# Substitutions in a minibinder against a bacterial aldolase

The target was a bacterial bifunctional 4-hydroxy-2-oxoglutarate aldolase/2-dehydro-3-deoxy-phosphogluconate aldolase.

Target sequence: MTMPSKKLANMVEGPAERISRTRERLLHDGVILCIRMGAGDPVLDKCEAAARGGLRTLEVTLTTPNALDIIGTLAQREEMLVGAGTVLSRQAVRSVARAGGKFVLSPVFDSAVCDEARRVGLLAIPGTGTPTEILAAHRAGASLVKVFPAGPLGGPAFLRAVRGPLPDVPLIPTSGPTSETIADYVAAGAVAVGVGAEVFPPNSTLDSIEQAARRVRDAMDRARA

Starting binder sequence: MTEEQREMSERAIERLGELLEDYEEARRDAEENDDDDNRDAFEFELEEAIDAAEEFLEFLANI

Folding the sequences together gives this model.
């Protein structure tokens, strides 16, 4: 009896099936950890520390040095769901897919990026800051819509206001959520959140990263209980 | 061939057909409008089709 290889099983899964599975995993986790780092940062060690704390859905920004190699390394870990951030072109979408990434976040809504992601089987989460942009992204087929920068835009109050007329658009606030505010965002209808600076402040250690990640993990789990 | 192998073979054949169509479309686009994005898309689709074909042939060799 020959069992199919994991590569063959992945090969036969179509783009829409891959996107649906990625979406389910991402929403089940509820927290997207943004990895935006500079030259010389021990990115893999920091990501492992955050994963020990419970944050295993990772967005590696393409501005991070060696981002595609980092994505490829992290994507080999079964417990991690890895994607890219700051994805601004069709070419970048294809590069992320070849590296093994499963989703792409952008600071803006660009239909060319969203269309390419859909075509190659990556979940696209375009960034928006206004009701017009939110509706446009949703109508273009984005199944999850990022609100960025959520804190400066008004945080949970912005989400509540937009969800009145647009109740069916699943929103993911980023650049605002922390372990202290996650409950408010969830109560406002967020389907997941993006976090970053709380986990990776200046002068962080691997131990402090793990502890901050645990605080974020616990906050999301409590908010959704 | 088990039922699972038969189902996998049918899905793989269907998926390969889709990938070959994507490759051919990307090839035509690059020939009709030779720019960096179309060239990159063609290379991407070629690599996807080759990888999928290699996985399917490996599967067949192990039936």
């Amino acid at each position: 009896m020959t069992m199919p290889s994991k590569k063959l099983a992945n090969m036969v899964e179509g783009p829409a099936e891959r996107i649906s599975r990625t979406r389910e995993r991402l929403l089940h986790d509820g927290v997207i950890l943004c990895i935006r780092m500079g030259a010389g940062d021990p990115v893999l060690d920091k990501c492992e520390a955050a994963a020990r704390g419970g944050l295993r859905t990772l967005e590696v920004t393409l501005t991070t040095p060696n981002a595609l190699d980092i994505i490829g390394t992290l994507a080999q870990r079964e417990e991690m769901l890895v994607g890219a951030g700051t994805v601004l072109s069709r070419q970048a979408v294809r590069s992320v897919a070849r590296a093994g990434g499963k989703f792409v976040l952008s600071p803006v809504f660009d239909s060319a990026v969203c269309d390419e992601a859909r075509r190659v089987g990556l979940l696209a989460i375009p960034g928006t800051g206004t009701p017009t942009e939110i509706l446009a992204a949703h109508r273009a087929g984005a199944s999850l819509v990022k609100v960025f920068p959520a804190g400066p835009l008004g945080g949970p109050a912005f989400l509540r206001a937009v969800r009145g007329p647009l109740p069916d658009v699943p929103l993911i606030p980023t650049s605002g959520p922390t372990s202290e505010t996650i409950a408010d965002y969830v109560a406002a209808g967020a389907v997941a959140v993006g976090v970053g600076a709380e986990v990776f402040p200046p002068n962080s250690t691997l131990d402090s990263i793990e502890q901050a990640a645990r605080r974020v993990r616990d906050a999301m789990d409590r908010a959704r209980a | 061939m088990t039922e699972e192998q038969r189902e996998m073979s049918e899905r793989a054949i269907e998926r390969l057909g889709e990938l070959l169509e994507d490759y051919e479309e990307a090839r035509r686009d690059a020939e009709e409008n030779d720019d960096d994005d179309n060239r990159d898309a063609f290379e991407f689709e070629l690599e996807e089709a080759i990888d999928a074909a290699e996985e399917f042939l490996e599967f067949l060799a192990n039936i």

All the structures and binding effects here were predicted by computer, and none was measured.

## 1. E47A

Let's begin with E47A, in the binder's second helix, which the prediction found favorable to binding. E47 had formed a salt bridge with target R98, whereas alanine only grazed that arginine. Elsewhere, binder D37 stopped resting against target R90.

Why would giving up a salt bridge help? Binder E48 and D51 also paired with R98, so another acid may have been redundant, and alanine suits a helix well. This variant became the incumbent, the design to beat.

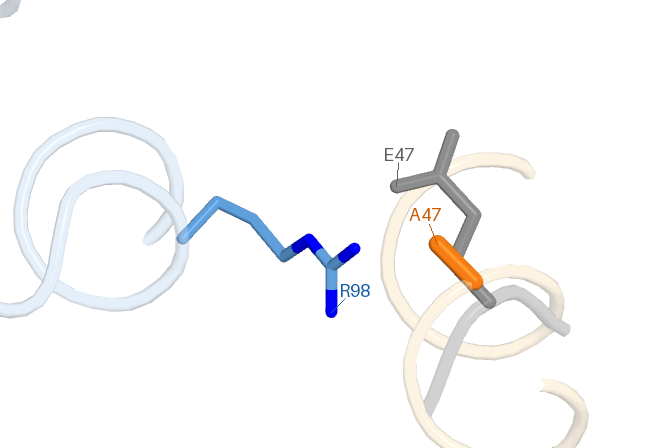
E47A beside target R98, with the old side chain in gray, the new one in orange and the target in blue. Each close-up shows one of several predicted models, with close polar atoms joined by dashes; only those that persist from model to model count as bonds in the text.

## 2. F42V/E45W

Relative to the incumbent, F42V/E45W made for a better predicted binder. Both positions lay in the second helix, where neither residue at 42 made lasting contact with the target. At 45, a salt bridge to target R119 gave way to tryptophan lying against R119 and V120. Binder D37 also regained its contact with target R90.

A broad ring can cover both an arginine and a valine, but the substitutions arrived together, so we cannot credit either alone. Both were carried forward.

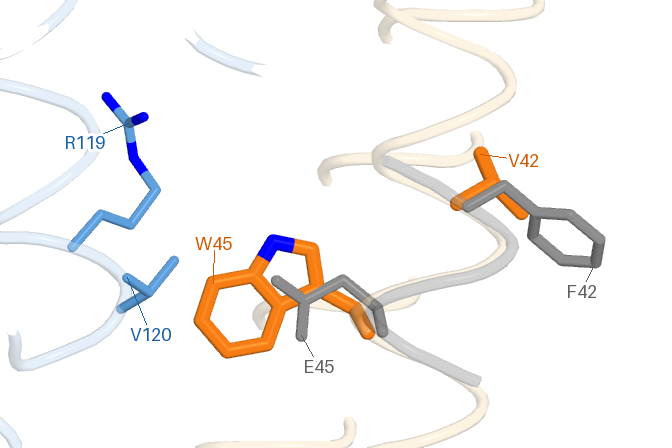
F42V/E45W, with target R119 and V120.

## 3. D40H

With D40H, in the second helix, the modelled grip on the target neither tightened nor loosened. Aspartate had leaned against target Q91 and R94 and formed a salt bridge with R94. Histidine stayed against both and made hydrogen bonds to target R94 and S95 instead. One set of polar interactions apparently stood in for another, and the incumbent kept D40.

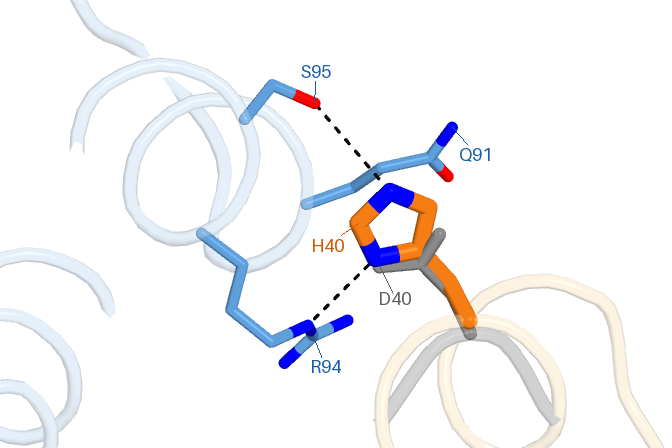
D40H, with target Q91, R94 and S95.

## 4. F44M

Carrying F44M, the binder was predicted to be far weaker than the incumbent. From the middle of the second helix, phenylalanine had nestled against target R94, A97, R98 and V120. Methionine reached only R94 and V120.

Notice what happened nearby: binder E48 and D51 lost their salt bridges to R98, although D40 picked one up. The flat ring may both fill this site and hold R98 where those acids can reach it, which a flexible chain would do poorly. F44 stayed.

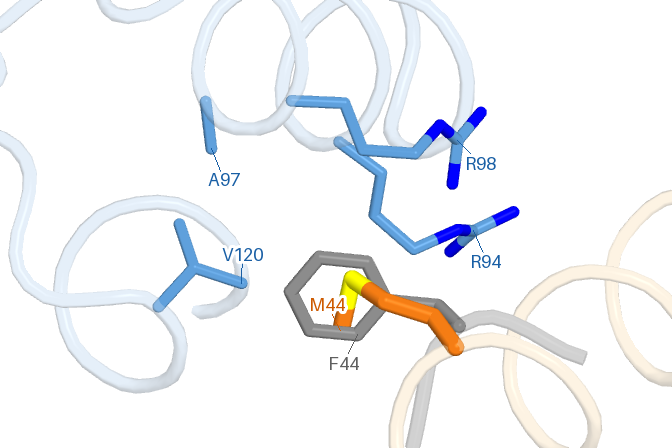
F44M, with target R94, A97, R98 and V120.

## 5. A52L

Placed in the incumbent, A52L appeared favorable to binding in the model. Farther along the second helix, alanine had touched target M11, and so did leucine. Around it, binder M8 gained contact with target A9, while binder E55 reached M11 and formed a salt bridge with target K7. Binder R15 lost touch with M11.

The larger hydrophobic side chain plausibly fitted the methionine more snugly and helped settle its neighbors. This variant became the incumbent.

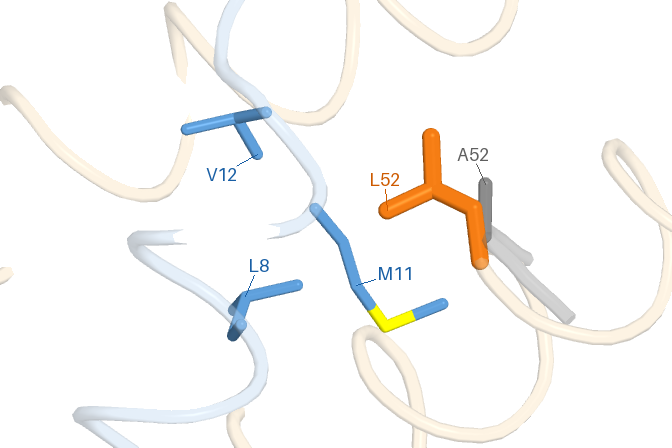
A52L, with target L8, M11 and V12.

## 6. A12N/D37E

Relative to the incumbent, A12N/D37E gave a far poorer predicted binder. In the first helix, A12 had just brushed target V12. Early in the second, D37 had lain against target R90, formed salt bridges with R90 and R94, and made a backbone hydrogen bond with R94.

The variant could not be placed reliably on the target, so we have no new contacts to read. A longer acid might have upset the arginine pairing, or asparagine might have suited the hydrophobic valine poorly. Neither substitution was kept.

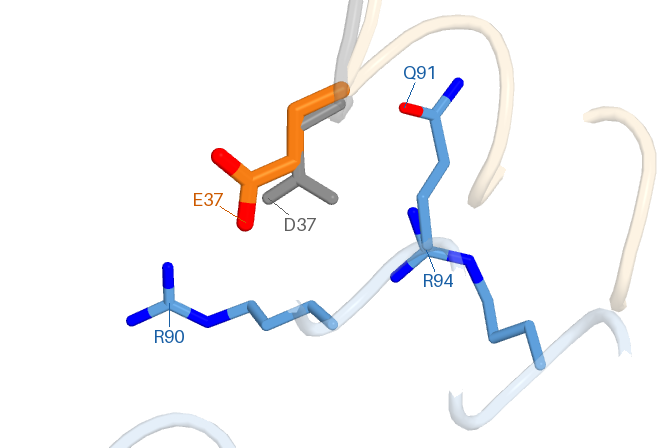
D37E, with the variant laid onto the earlier design's pose beside target R90, Q91 and R94.

## 7. F56W

The computed grip of the F56W variant was about the same as the incumbent's. Late in the second helix, phenylalanine had rested on target L8, which tryptophan only skimmed. The bigger ring brought no new partner, and the lighter contact seemed to cost little. F56 remained.

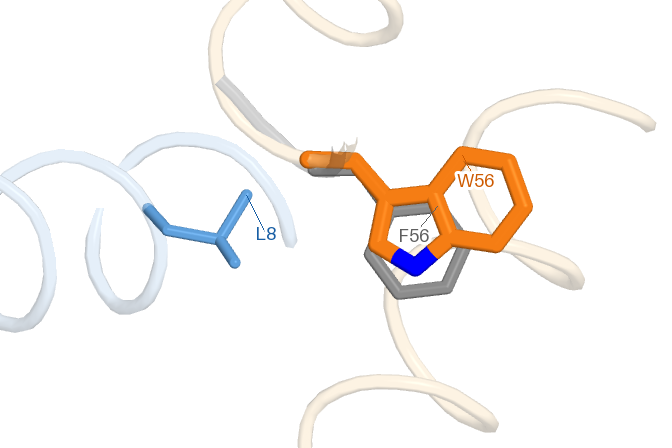
F56W, with target L8.

## 8. E48V/L52A

Carrying E48V/L52A, both in the second helix, the binder was expected to be weaker than the incumbent. Valine at 48 gave up the salt bridge to target R98 and found no stable partner. Binder D51 also lost R98, while D40 gained a salt bridge and a backbone hydrogen bond with it.

Alanine at 52 still touched target M11, but binder M8 lost target A9, and binder E55 lost its salt bridge to target K7. That undid gains we saw with A52L, so the reversal probably contributed, and the cost of E48V alone is unknown. The incumbent stood.

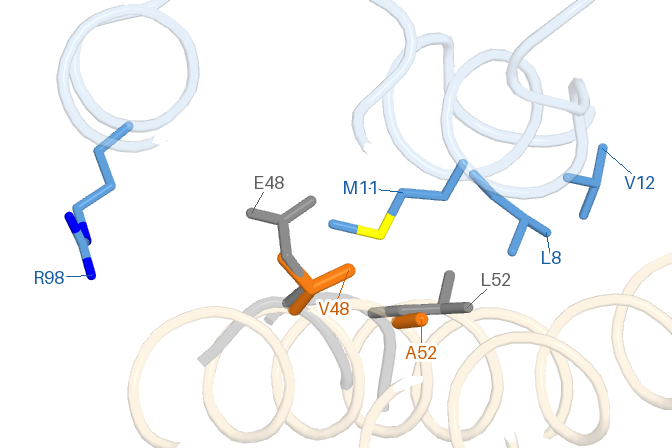
E48V/L52A, with target L8, M11, V12 and R98.

## 9. L46G

In the prediction, L46G seemed inconsequential for binding. Neither leucine nor glycine at this second-helix position engaged the target consistently. Remember, though, that glycine tends to destabilize helices, a cost that a binding prediction may miss. L46 was retained.

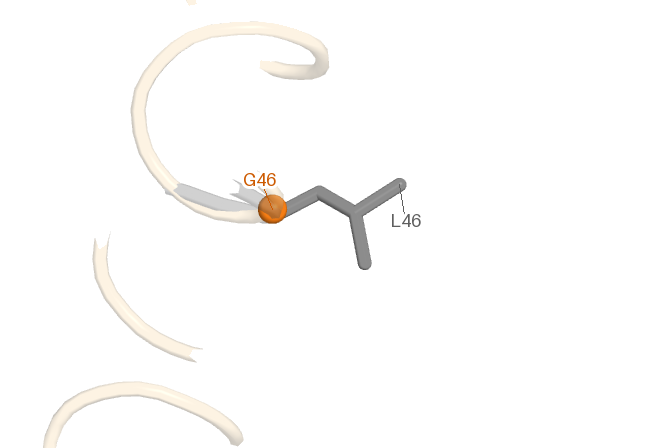
L46G, with no target residue near enough to draw.

## 10. A47V/E55D

Relative to the incumbent, A47V/E55D made the binder a poorer predicted partner. Both sites lay in the second helix. Valine at 47 lost alanine's faint contact with target R98. Aspartate at 55 kept the contacts with target K7 and M11, including the K7 salt bridge, and added L8.

The clearer losses came at R98, which again left binder E48 and D51 for D40. Valine and aspartate both favor helices less than the residues they replaced, so either might have shifted the local geometry. Neither was carried forward.

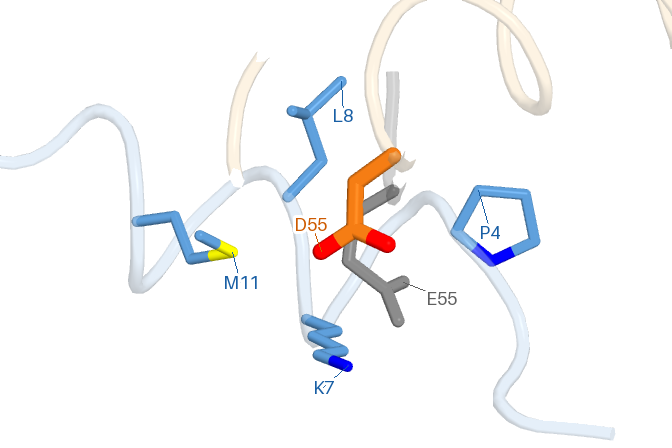
E55D, with target P4, K7, L8 and M11.

## 11. D36S

With D36S, the predicted grip neither tightened nor loosened. Near the start of the second helix, neither side chain held any lasting contact with the target, so this charge apparently mattered little. The incumbent was unchanged.

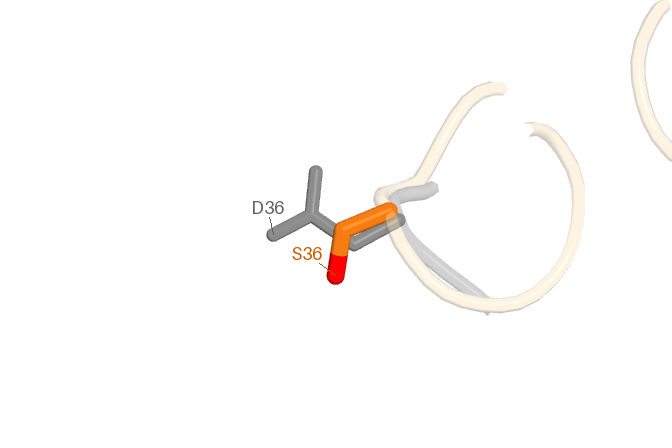
D36S, with no target residue near enough to draw.

## 12. D40A

Carrying D40A, the binder was probably weaker than the incumbent, according to the model. Alanine lost the salt bridge to target R94 and only just reached R94 and Q91. Recall that histidine had been tolerated here. Together, these variants suggest that position 40 needs reach and polar bonding, though not necessarily a negative charge. D40 stayed.

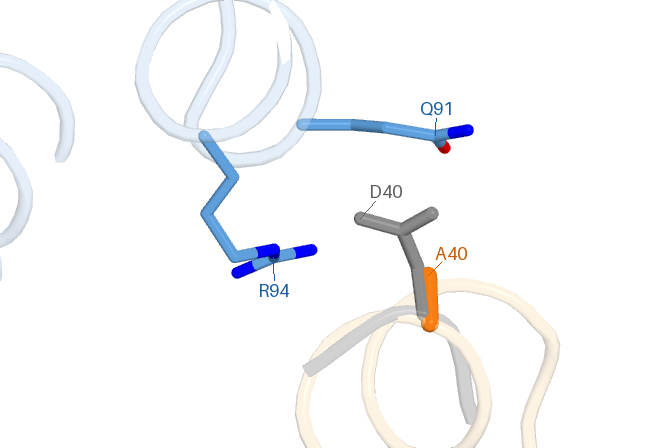
D40A, with target Q91 and R94.

## 13. W45D

Introduced into the incumbent, W45D seemed inconsequential for predicted binding. Tryptophan's contacts with target R119 and V120 were replaced by a salt bridge to R119. Farther away, binder R15 gained target P15, and binder E55 lost its salt bridge to target K7.

So either a ring or a short acid could apparently serve here, which is another reason not to credit tryptophan alone for the gain from F42V/E45W. W45 remained.

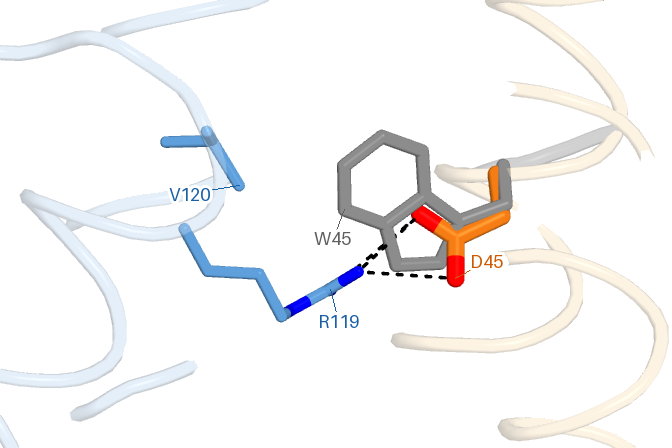
W45D, with target R119 and V120.

## 14. D37A

Relative to the incumbent, D37A yielded a poorer binder in the calculation. Alanine preserved the backbone hydrogen bond with target R94 but lost the contact with R90 and the salt bridges to both arginines. Binder D40 also stopped lying against R94.

New salt bridges from binder D22 and E25 to target R119 evidently did not compensate. The aspartate probably anchored this end of the helix, and it was kept.

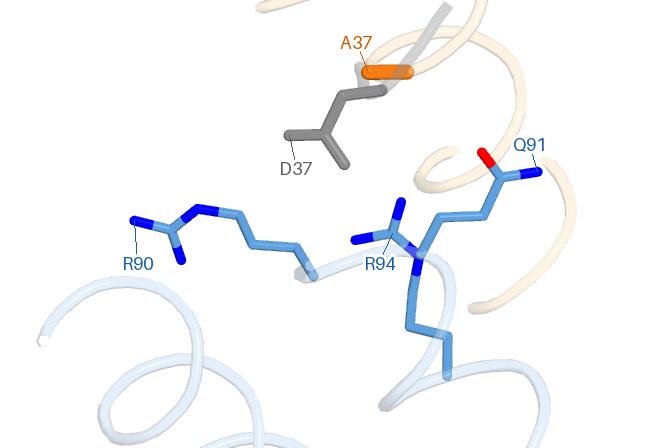
D37A, with target R90, Q91 and R94.

## 15. F44T

The modelled grip of the F44T variant loosened greatly. Threonine touched target R94 and made a hydrogen bond to R98, but no longer reached A97 or V120. As with methionine, binder E48 and D51 lost R98 while D40 paired with it. Binder D37 also slipped off target R90.

Neither a flexible hydrophobic chain nor a small polar one had replaced phenylalanine successfully, which points to the ring's size and shape. The incumbent stood.

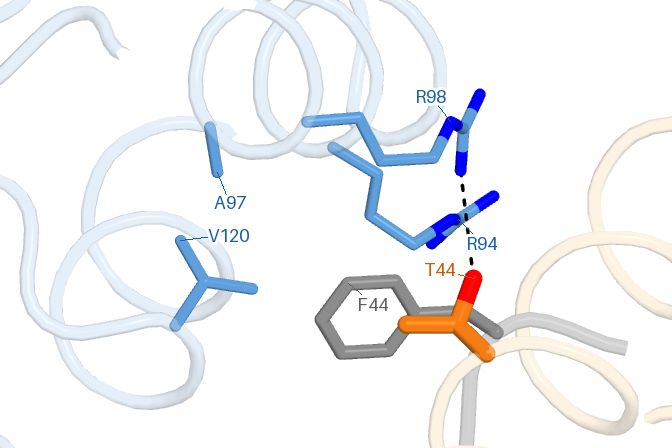
F44T, with target R94, A97, R98 and V120.

## What the target wants from a binder

The best design was the one reached in variant 5, carrying F42V/E45W/E47A/A52L. It was predicted to bind far better than the starting design, with a confidently modelled interface.

Final binder sequence: MTEEQREMSERAIERLGELLEDYEEARRDAEENDDDDNRDAVEFWLAEAIDLAEEFLEFLANI

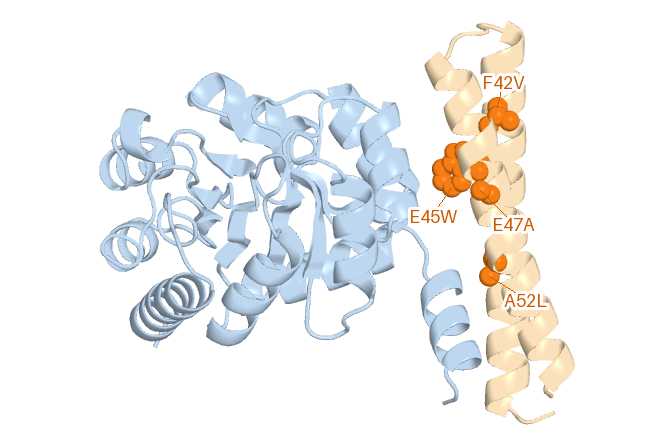
The final complex, with the target in pale blue, the binder in pale orange and the side chains that differ from the start as orange spheres.

So what should we take home? The predictions favor a binder that relies mainly on its second helix, with phenylalanine at 44 set against target R94, A97, R98 and V120. Around that ring, they favor aspartate at 37 for target R90 and R94, and a polar residue such as aspartate or histidine at 40. Binder E48 and D51 paired with target R98 in the best design and lost it in several weaker variants, though neither was tested alone. At 47, alanine was preferred to another acid.

On the target's hydrophobic patch of L8, M11 and V12, the predictions favor leucine over alanine at binder position 52, with binder M8, E55, F56 and F59 supplying further contacts. Position 45 accepted tryptophan or aspartate, and the substitutions at 36, 46 and 56 made little difference. The predictions argue against losing the ring at 44, trimming 37 or 40 to alanine, and making the paired substitutions A12N/D37E, E48V/L52A or A47V/E55D.